# Mutating a nanobody against endoribonuclease L-PSP

The target is endoribonuclease L-PSP from Alphaproteobacteria: MSPASKSKQVIGGANIEGLPISLAVKFGDLVFVSGTVAFDDEDRIVTGGIGAETLQTFRNIEKVLASAGCSLADILKVNVILSDSGDFDQFNAVYKTLFPKNPPARVTMAARLTIDARIEVDVVAGIGAGG

The starting binder is a nanobody, numbered sequentially along its chain: QVQLQESGGGLEQPGGSLRLSCATSGVTGITLALGWYRQAPGKQRELVATFIFQRGRKYADFVEGRFTISRDNAKNTVYLQMNGLRPEDTAVYYCHAVVLELETLETENYWGQGTQVTVSS

This is the structural model for those sequences.
């Protein structure tokens, strides 16, 4: 075992086009995924309201997690920011479908986002945590 | 093997328009950035416009709303629509991609061969 196994591993670069953000950071068995919004493959926020944005946001997170050998089942903590607290019930109904068993710890809050979107999510996952 | 192939350059009059295309192939990882840089003779290569994964579009200040970046993932193509062309837009325009390679978890930069845009003075 080398000392490097206990150091921060940046995934996706730390400074893409001048942005000081890593796509994700791995430390030991933990994976920290940066705030993610509902961009589609053509870099537009999906239409259809909070339900559609929730699904797309978690699809985007799943892609990042896969690069680290994780799936949604490995998520330990979810941080949710809604731009409108009135979306909570619809968000939560869709969220339940993503985590039918042993849901992760979660915080949900309302705040103005820096991107014009209804939801931004970051997560912490543990490699192998889902089973 | 990631490959980027530009097209659509040419000669145009001031105020005119051109549409640049970049066909992409061979991407097996996550594309973190995909867009356009330019280089005029004797000058540094500079960003024009790019998509950044999870952050949307970024344009250089000199674009001043004249250029629009777009993509069509069904065709694996990124476009730069250039309107209101000026003589100072004369340059070689390069397609650029930053890719997270899933096998190594390292980022790699890829460049096309470039396409010449010339705007008469």
């Amino acid at each position: 075992m080398s000392p490097a196994s206990k150091s921060k591993q940046v995934i996706g670069g730390a400074n893409i086009e001048g942005l000081p953000i890593s796509l994700a950071v791995k430390f030991g068995d933990l994976v920290f995924v940066s705030g993610t919004v509902a961009f589609d493959d053509e870099d537009r926020i999906v239409t259809g309201g909070i339900g559609a944005e929730t699904l797309q946001t978690f699809r985007n997170i799943e892609k990042v997690l896969a690069s680290a050998g994780c799936s949604l089942a490995d998520i330990l903590k979810v941080n949710v920011i809604l731009s409108d607290s009135g979306d909570f019930d619809q968000f939560n109904a869709v969220y339940k479908t993503l985590f039918p068993k042993n849901p992760p710890a979660r915080v949900t809050m309302a705040a103005r986002l820096t991107i014009d979107a209804r939801i931004e999510v970051d997560v912490v996952a543990g490699i192998g945590a889902g089973g | 093997q990631v490959q980027l192939q530009e097209s659509g350059g040419g000669l145009e009059q001031p105020g005119g328009s051109l549409r640049l295309s970049c066909a992409t192939s061979g991407v097996t990882g996550i594309t973190l950035a995909l867009g356009w840089y330019r280089q005029a003779p004797g000058k540094q290569r500079e960003l024009v416009a790019t998509f950044i994964f999870q952050r949307g579009r970024k344009y250089a200040d000199f674009v001043e709303g004249r250029f629009t970046i777009s993509r069509d993932n069904a065709k694996n193509t990124v476009y730069l629509q250039m309107n209101g062309l000026r003589p100072e837009d004369t340059a070689v325009y390069y397609c650029h991609a930053v890719v997270l390679e899933l096998e190594t978890l390292e980022t790699e930069n890829y460049w096309g061969q470039g396409t010449q845009v010339t705007v008469s003075s």

All structures here are computer models, and the binding outcomes drawn from them are predictions rather than measurements.

## Mutant 1

Problem: Binder R55, in CDR2, lies against target L19 and hydrogen-bonds to the target backbone at G35. What does R55E do?

Solution: It is predicted to weaken binding, and the model cannot place the mutant reliably. Losing arginine's reach and hydrogen bond may be costly in this setting. The starting design remains the running best.

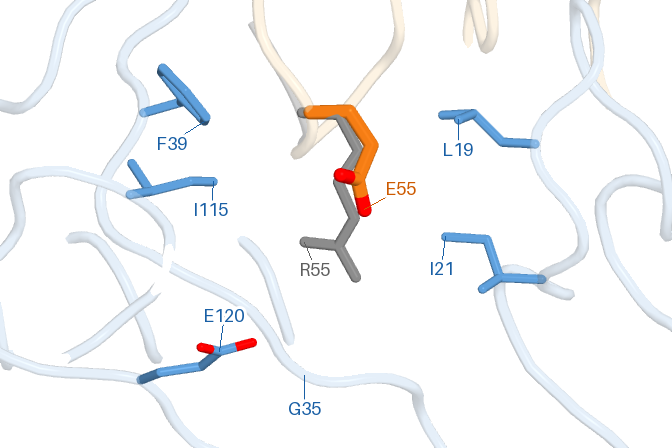
R55E near target L19 and G35, with the old side chain gray, the new one orange and target residues blue. Throughout, dashed lines are the polar contacts of just the one model drawn; the discussion ignores those that don't recur across predictions.

## Mutant 2

Problem: In the binder, CDR1's L32 touches target G12 and I16, while CDR2's R57 grazes target E42 and D43. How does L32I/R57A fare?

Solution: Predicted binding is improved, making this the running best. I32 adds target L23, A57 makes no steady contact, and binder H96 loses its hydrogen bond to target E17. Isoleucine may fit the hydrophobic patch better, though either mutation could be responsible.

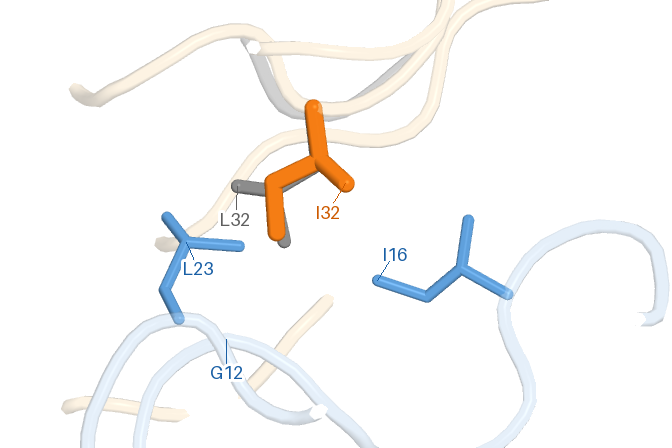
L32I beside target G12, I16 and L23.

## Mutant 3

Problem: Binder F53, in CDR2, rests on target L23 and V64. What follows from F53W?

Solution: Computed binding goes up, and W53 is carried forward. It keeps those partners and reaches target N60, while binder I30 gains target L23 and V64. The larger ring probably covers more of the target's helix.

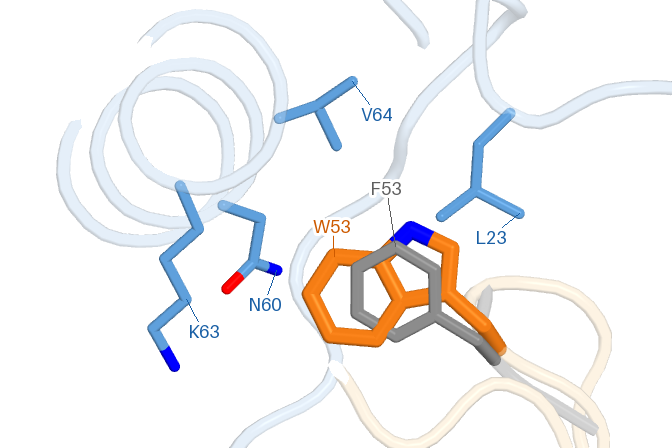
F53W with target L23, N60, K63 and V64.

## Mutant 4

Problem: Binder V99, in CDR3, has no steady target contact. Does V99I matter?

Solution: Predicted binding is essentially unchanged, so the running best stands. Isoleucine finds no partner either.

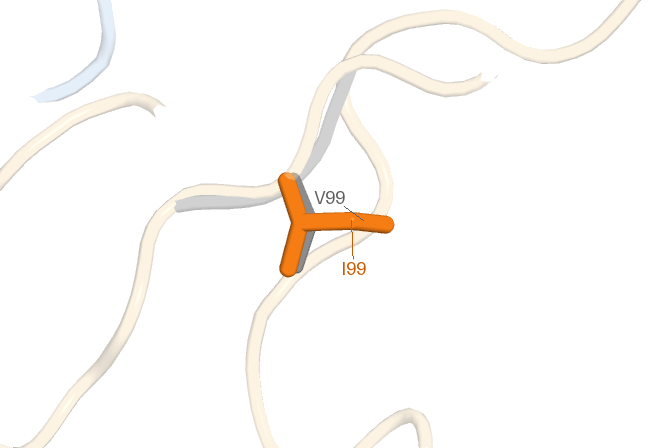
V99I, with no target residue near enough to draw.

## Mutant 5

Problem: Binder R55 now only brushes target L19, I21, F39 and I115. Binder G29 (CDR1), V99 and N109 (CDR3) lack steady contacts. What about G29S/R55E/V99I/N109H?

Solution: This is a predicted gain, and all four mutations join the running best. Only E55 touches the target, at L19; elsewhere, binder L105 gains target I11. Arginine had already lost its grip, which may make it easier to replace than in mutant 1, but the contacts do not reveal which mutation helps.

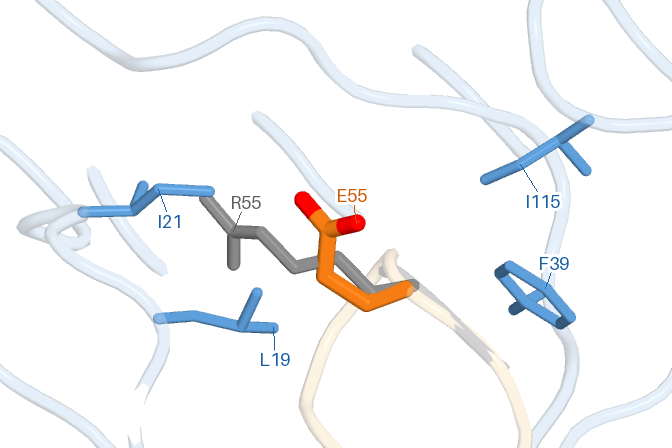
R55E among target L19, I21, F39 and I115.

## Mutant 6

Problem: In the binder's CDR2, W53 covers target L23, N60 and V64; Q54 touches T36 and hydrogen-bonds to V37's backbone; E55 meets L19; and G56 skims F39. How does W53Y/Q54R/E55T/G56L compare?

Solution: Predicted binding is sharply reduced, with no trustworthy placement, and the mutant is dropped. Rewriting consecutive residues, including a flexible glycine, may distort the loop.

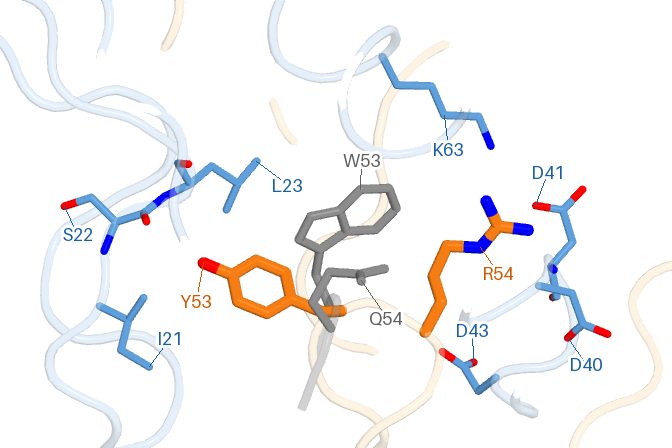
Q54R and W53Y overlaid on the earlier design's pose, near target L23, D41, D43 and K63.

## Mutant 7

Problem: Binder I32 touches target G12, I16 and L23, and binder E55 touches L19. In CDR3, L100 and L105 share target I11; L105 also meets S67 and forms a backbone hydrogen bond with G12. What does I32N/E55M/L100M/L105T do?

Solution: It is predicted to diminish binding and is set aside. Both methionines gain contacts, and N32 hydrogen-bonds to target G12, but N32 loses target L23 and T105 loses S67. Polar replacements may suit these hydrophobic contacts poorly.

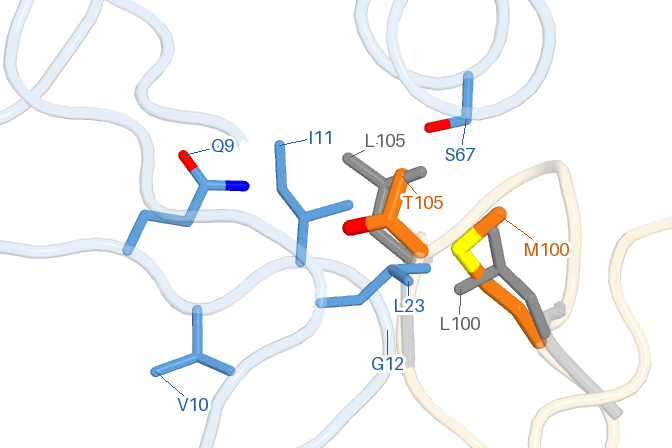
L105T and L100M around target I11, G12, L23 and S67.

## Mutant 8

Problem: Binder A33 (CDR1) grazes target I16, Q54 holds target T36 and V37, and L100 and L105 share target I11. What happens with A33P/Q54E/L100T/L105P?

Solution: The predicted loss is large, the docking is uncertain, and nothing is kept. Proline restricts the backbone and cannot donate a hydrogen bond, so it may disrupt the pairing with target G12.

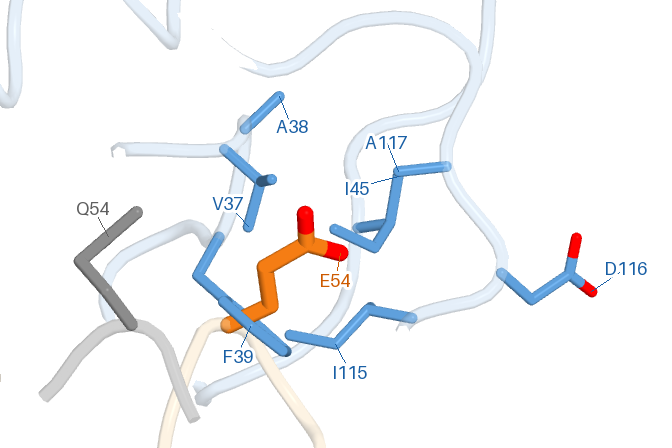
Q54E superimposed on the earlier design's pose, near target V37, F39 and D116.

## Mutant 9

Problem: Binder T50 and F51, in CDR2, respectively brush target E17 and rest on D43. Binder W53 spans target L23, N60 and V64, while V98 (CDR3) has no steady partner. How does T50E/F51N/W53Y/V98H fare?

Solution: Computed binding goes down steeply, so the running best holds. N51 and H98 hydrogen-bond to target D43 and E17 respectively, but E50 puts a like charge beside E17. Y53 misses target N60, and binder L105 loses target I11 and G12. Repulsion and lost packing plausibly outweigh the new bonds.

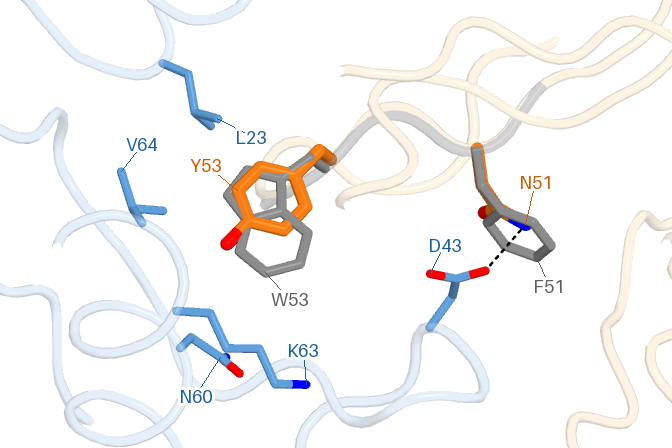
W53Y and F51N with target L23, D43, N60 and V64.

## Mutant 10

Problem: Binder Q54 touches target T36 and hydrogen-bonds to V37's backbone, and binder L102 (CDR3) meets target S67. Binder T31 (CDR1) and E101 (CDR3) have no steady contacts. What results from T31I/Q54M/E101D/L102N?

Solution: The set is predicted to strengthen binding and becomes the running best. M54 nestles against target T36, V37, F39 and N60; the other new residues make no steady contact. Flexible, nonpolar methionine may suit this site better than an amide, although it is not tested alone.

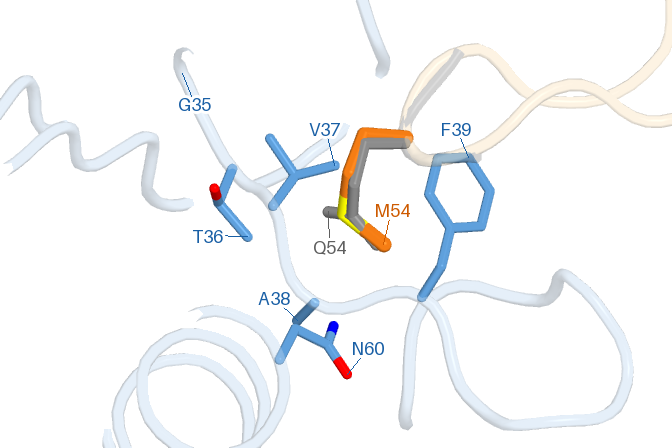
Q54M amid target T36, V37, F39 and N60.

## Mutant 11

Problem: Binder I30 (CDR1) contacts target L23, K63 and V64, and F51 contacts target D43. In CDR3, L105 holds target I11, G12 and S67, and T107 touches G12. What does I30V/F51D/L105F/T107V do?

Solution: Predicted binding is greatly reduced, no dependable complex emerges, and the mutant is discarded. D51 might repel target D43, while valine may shrink the packing at binder position 30.

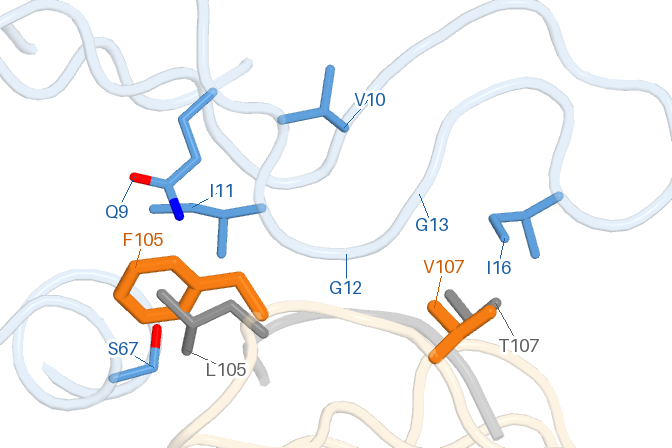
L105F and T107V near target I11, G12 and S67.

## Mutant 12

Problem: In the binder's CDR3, L100 touches target I11, T104 skims Q9, L105 holds I11, G12 and S67, and T107 meets G12. How does L100V/T104H/L105H/T107G compare?

Solution: A large predicted loss leaves the running best in place. H105 keeps the backbone bond to target G12, but V100 only grazes that glycine, and H104 and G107 lack steady partners. The backbone bond apparently cannot compensate for lost packing.

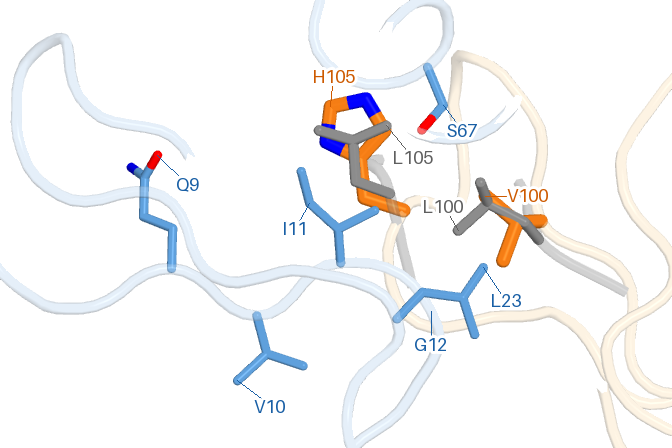
L105H and L100V beside target I11, G12 and S67.

## Mutant 13

Problem: Binder F51 lies on target D43, and binder G56 just reaches target F39. What follows from F51W/G56R?

Solution: It is predicted to weaken binding greatly and is not kept. W51 adds a hydrogen bond to target D43, and R56 reaches target I115. However, binder I32 loses target L23, and framework residues R71 and N73 lose contacts with target E42. The added bulk may shift the binder.

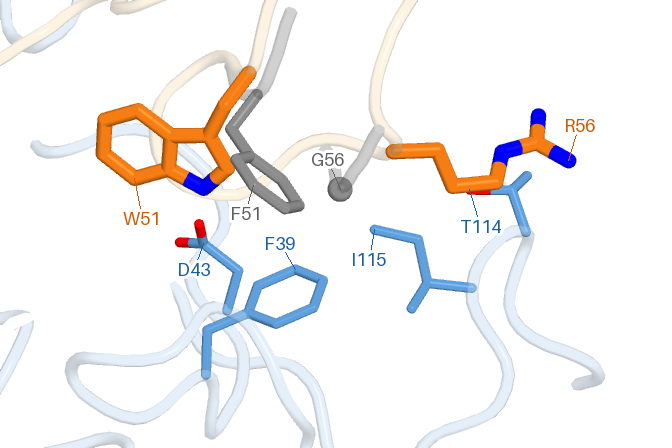
F51W and G56R with target F39, D43 and I115.

## Mutant 14

Problem: Binder W53 covers target L23, N60 and V64. Binder V98 now touches target I16, while G56 and T104 brush target F39 and Q9 respectively. What about W53F/G56K/V98I/T104S?

Solution: Computed binding goes down, and the running best stays. K56 meets target I115, I98 shifts to E17, and S104 still brushes Q9. F53 gives up target N60, probably undoing the benefit seen in mutant 3.

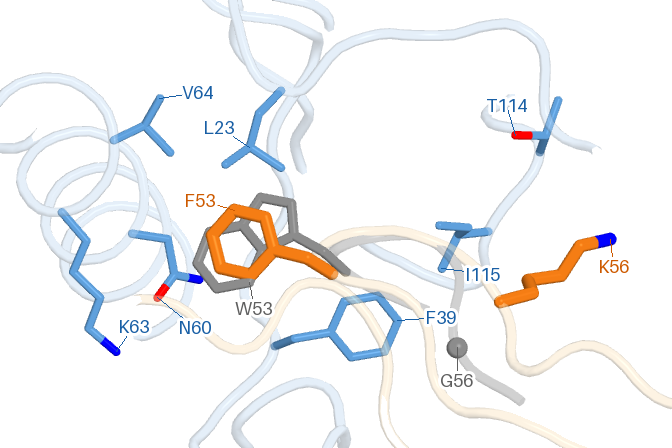
W53F and G56K near target L23, N60, V64 and I115.

## Mutant 15

Problem: In the binder's CDR2, F51 touches target D43; W53 covers L23, N60 and V64; M54 contacts T36, V37, F39 and N60; and G56 skims F39. How does F51K/W53F/M54Y/G56V fare?

Solution: The predicted loss is large, so it is dropped. K51 forms a salt bridge with target D43, Y54 hydrogen-bonds to N60, and V56 reaches I115. Yet F53 loses target N60, Y54 loses V37, and framework contacts with target E42 fall away. The polar gains seemingly cannot offset a poorer fit.

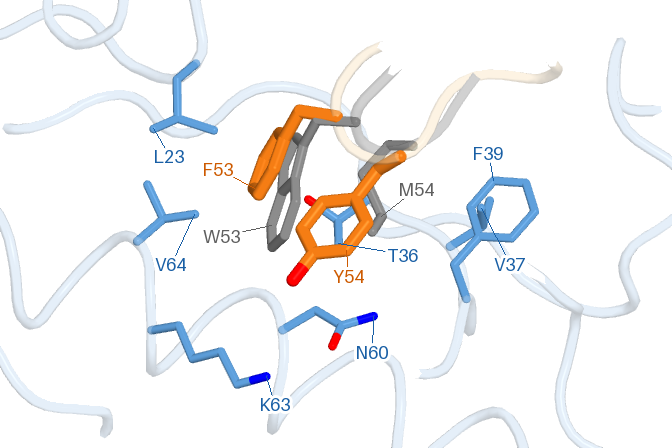
M54Y and W53F among target L23, V37, F39 and N60.

## Mutant 16

Problem: Binder W53 spans target L23, N60 and V64. What does W53I alone do?

Solution: Predicted binding is reduced, and tryptophan stays. I53 retains only target L23, suggesting that this position needs breadth as well as hydrophobicity.

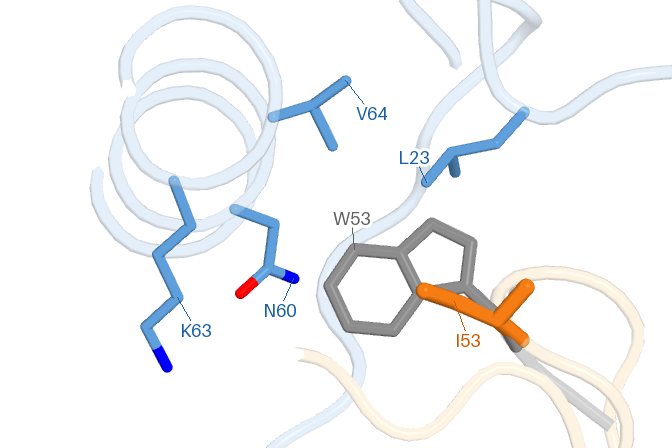
W53I facing target L23, N60 and V64.

## Mutant 17

Problem: Binder I30 touches target L23, K63 and V64; K58 (CDR2) lies against target E17 and hydrogen-bonds to its backbone; L100 and T107 meet target I11 and G12 respectively. What happens with I30F/K58R/L100I/T107R?

Solution: The set is predicted to diminish binding sharply and is left behind. F30 keeps its partners, R58 keeps the hydrogen bond, and R107 adds one to target A14's backbone. I100 trades target I11 for G12 and L23, while binder I32 loses L23. That reshuffling may hurt, but the contacts do not clearly explain so large a drop.

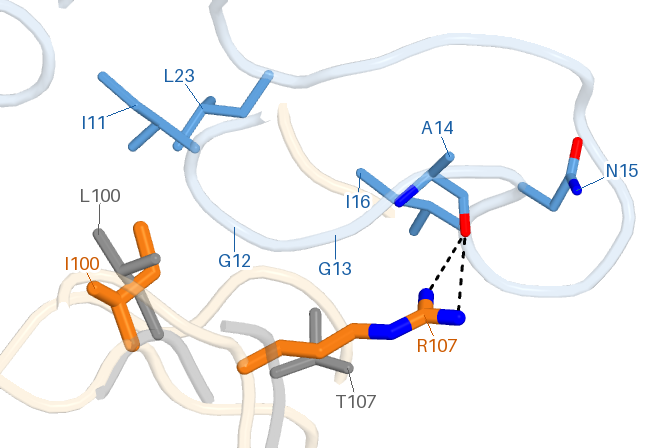
T107R and L100I with target I11, G12, A14 and L23.

## Mutant 18

Problem: Binder T104, in CDR3, grazes target Q9. What is the effect of T104S?

Solution: Predicted binding is about the same, so T104 stays. Serine has no steady partner, suggesting that the glancing contact matters little.

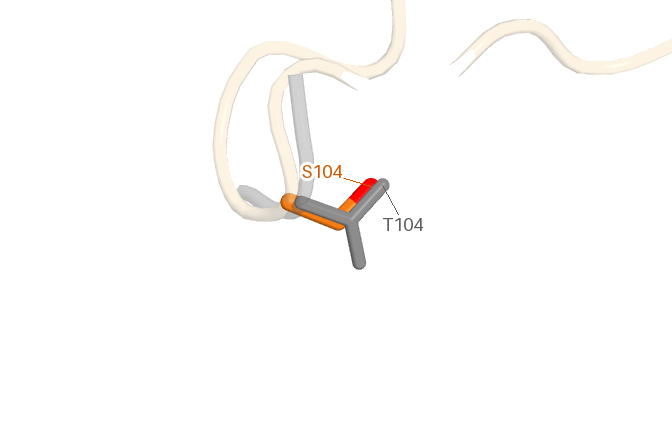
T104S, with no target residue within drawing range.

## What this target wants

The overall best is mutant 10, with a confidently modeled interface and a large predicted gain over the start: QVQLQESGGGLEQPGGSLRLSCATSGVTSIIIALGWYRQAPGKQRELVATFIWMEGAKYADFVEGRFTISRDNAKNTVYLQMNGLRPEDTAVYYCHAVILDNETLETEHYWGQGTQVTVSS

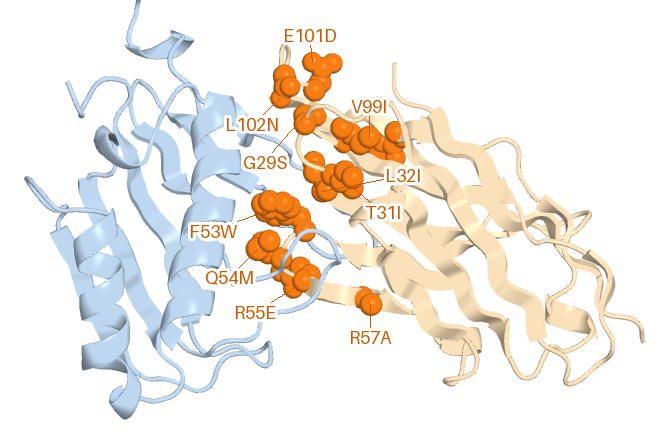
The final complex, with the target pale blue, the binder pale orange and side chains that differ from the start as orange spheres.

The predictions favor close, largely hydrophobic packing. Binder position 53 has the clearest evidence, preferring tryptophan across target L23, N60 and V64. Less directly, they support methionine at binder 54 against target V37 and F39, isoleucines at 30 and 32 around target L23, and leucines at 100 and 105 on target I11, with the backbone of 105 paired to target G12.

The favored design also meets target E17 with binder Y37 and K58, and target D43 with binder F51 and an R71 salt bridge.

The predictions discourage smaller residues at binder 53 and, tentatively because the mutations come in groups, acids facing target E17 or D43, prolines at the interface, and replacing binder F51, G56, L100, L105 or T107. Extra hydrogen bonds or salt bridges do not rescue predicted binding in the mutants that give up established packing.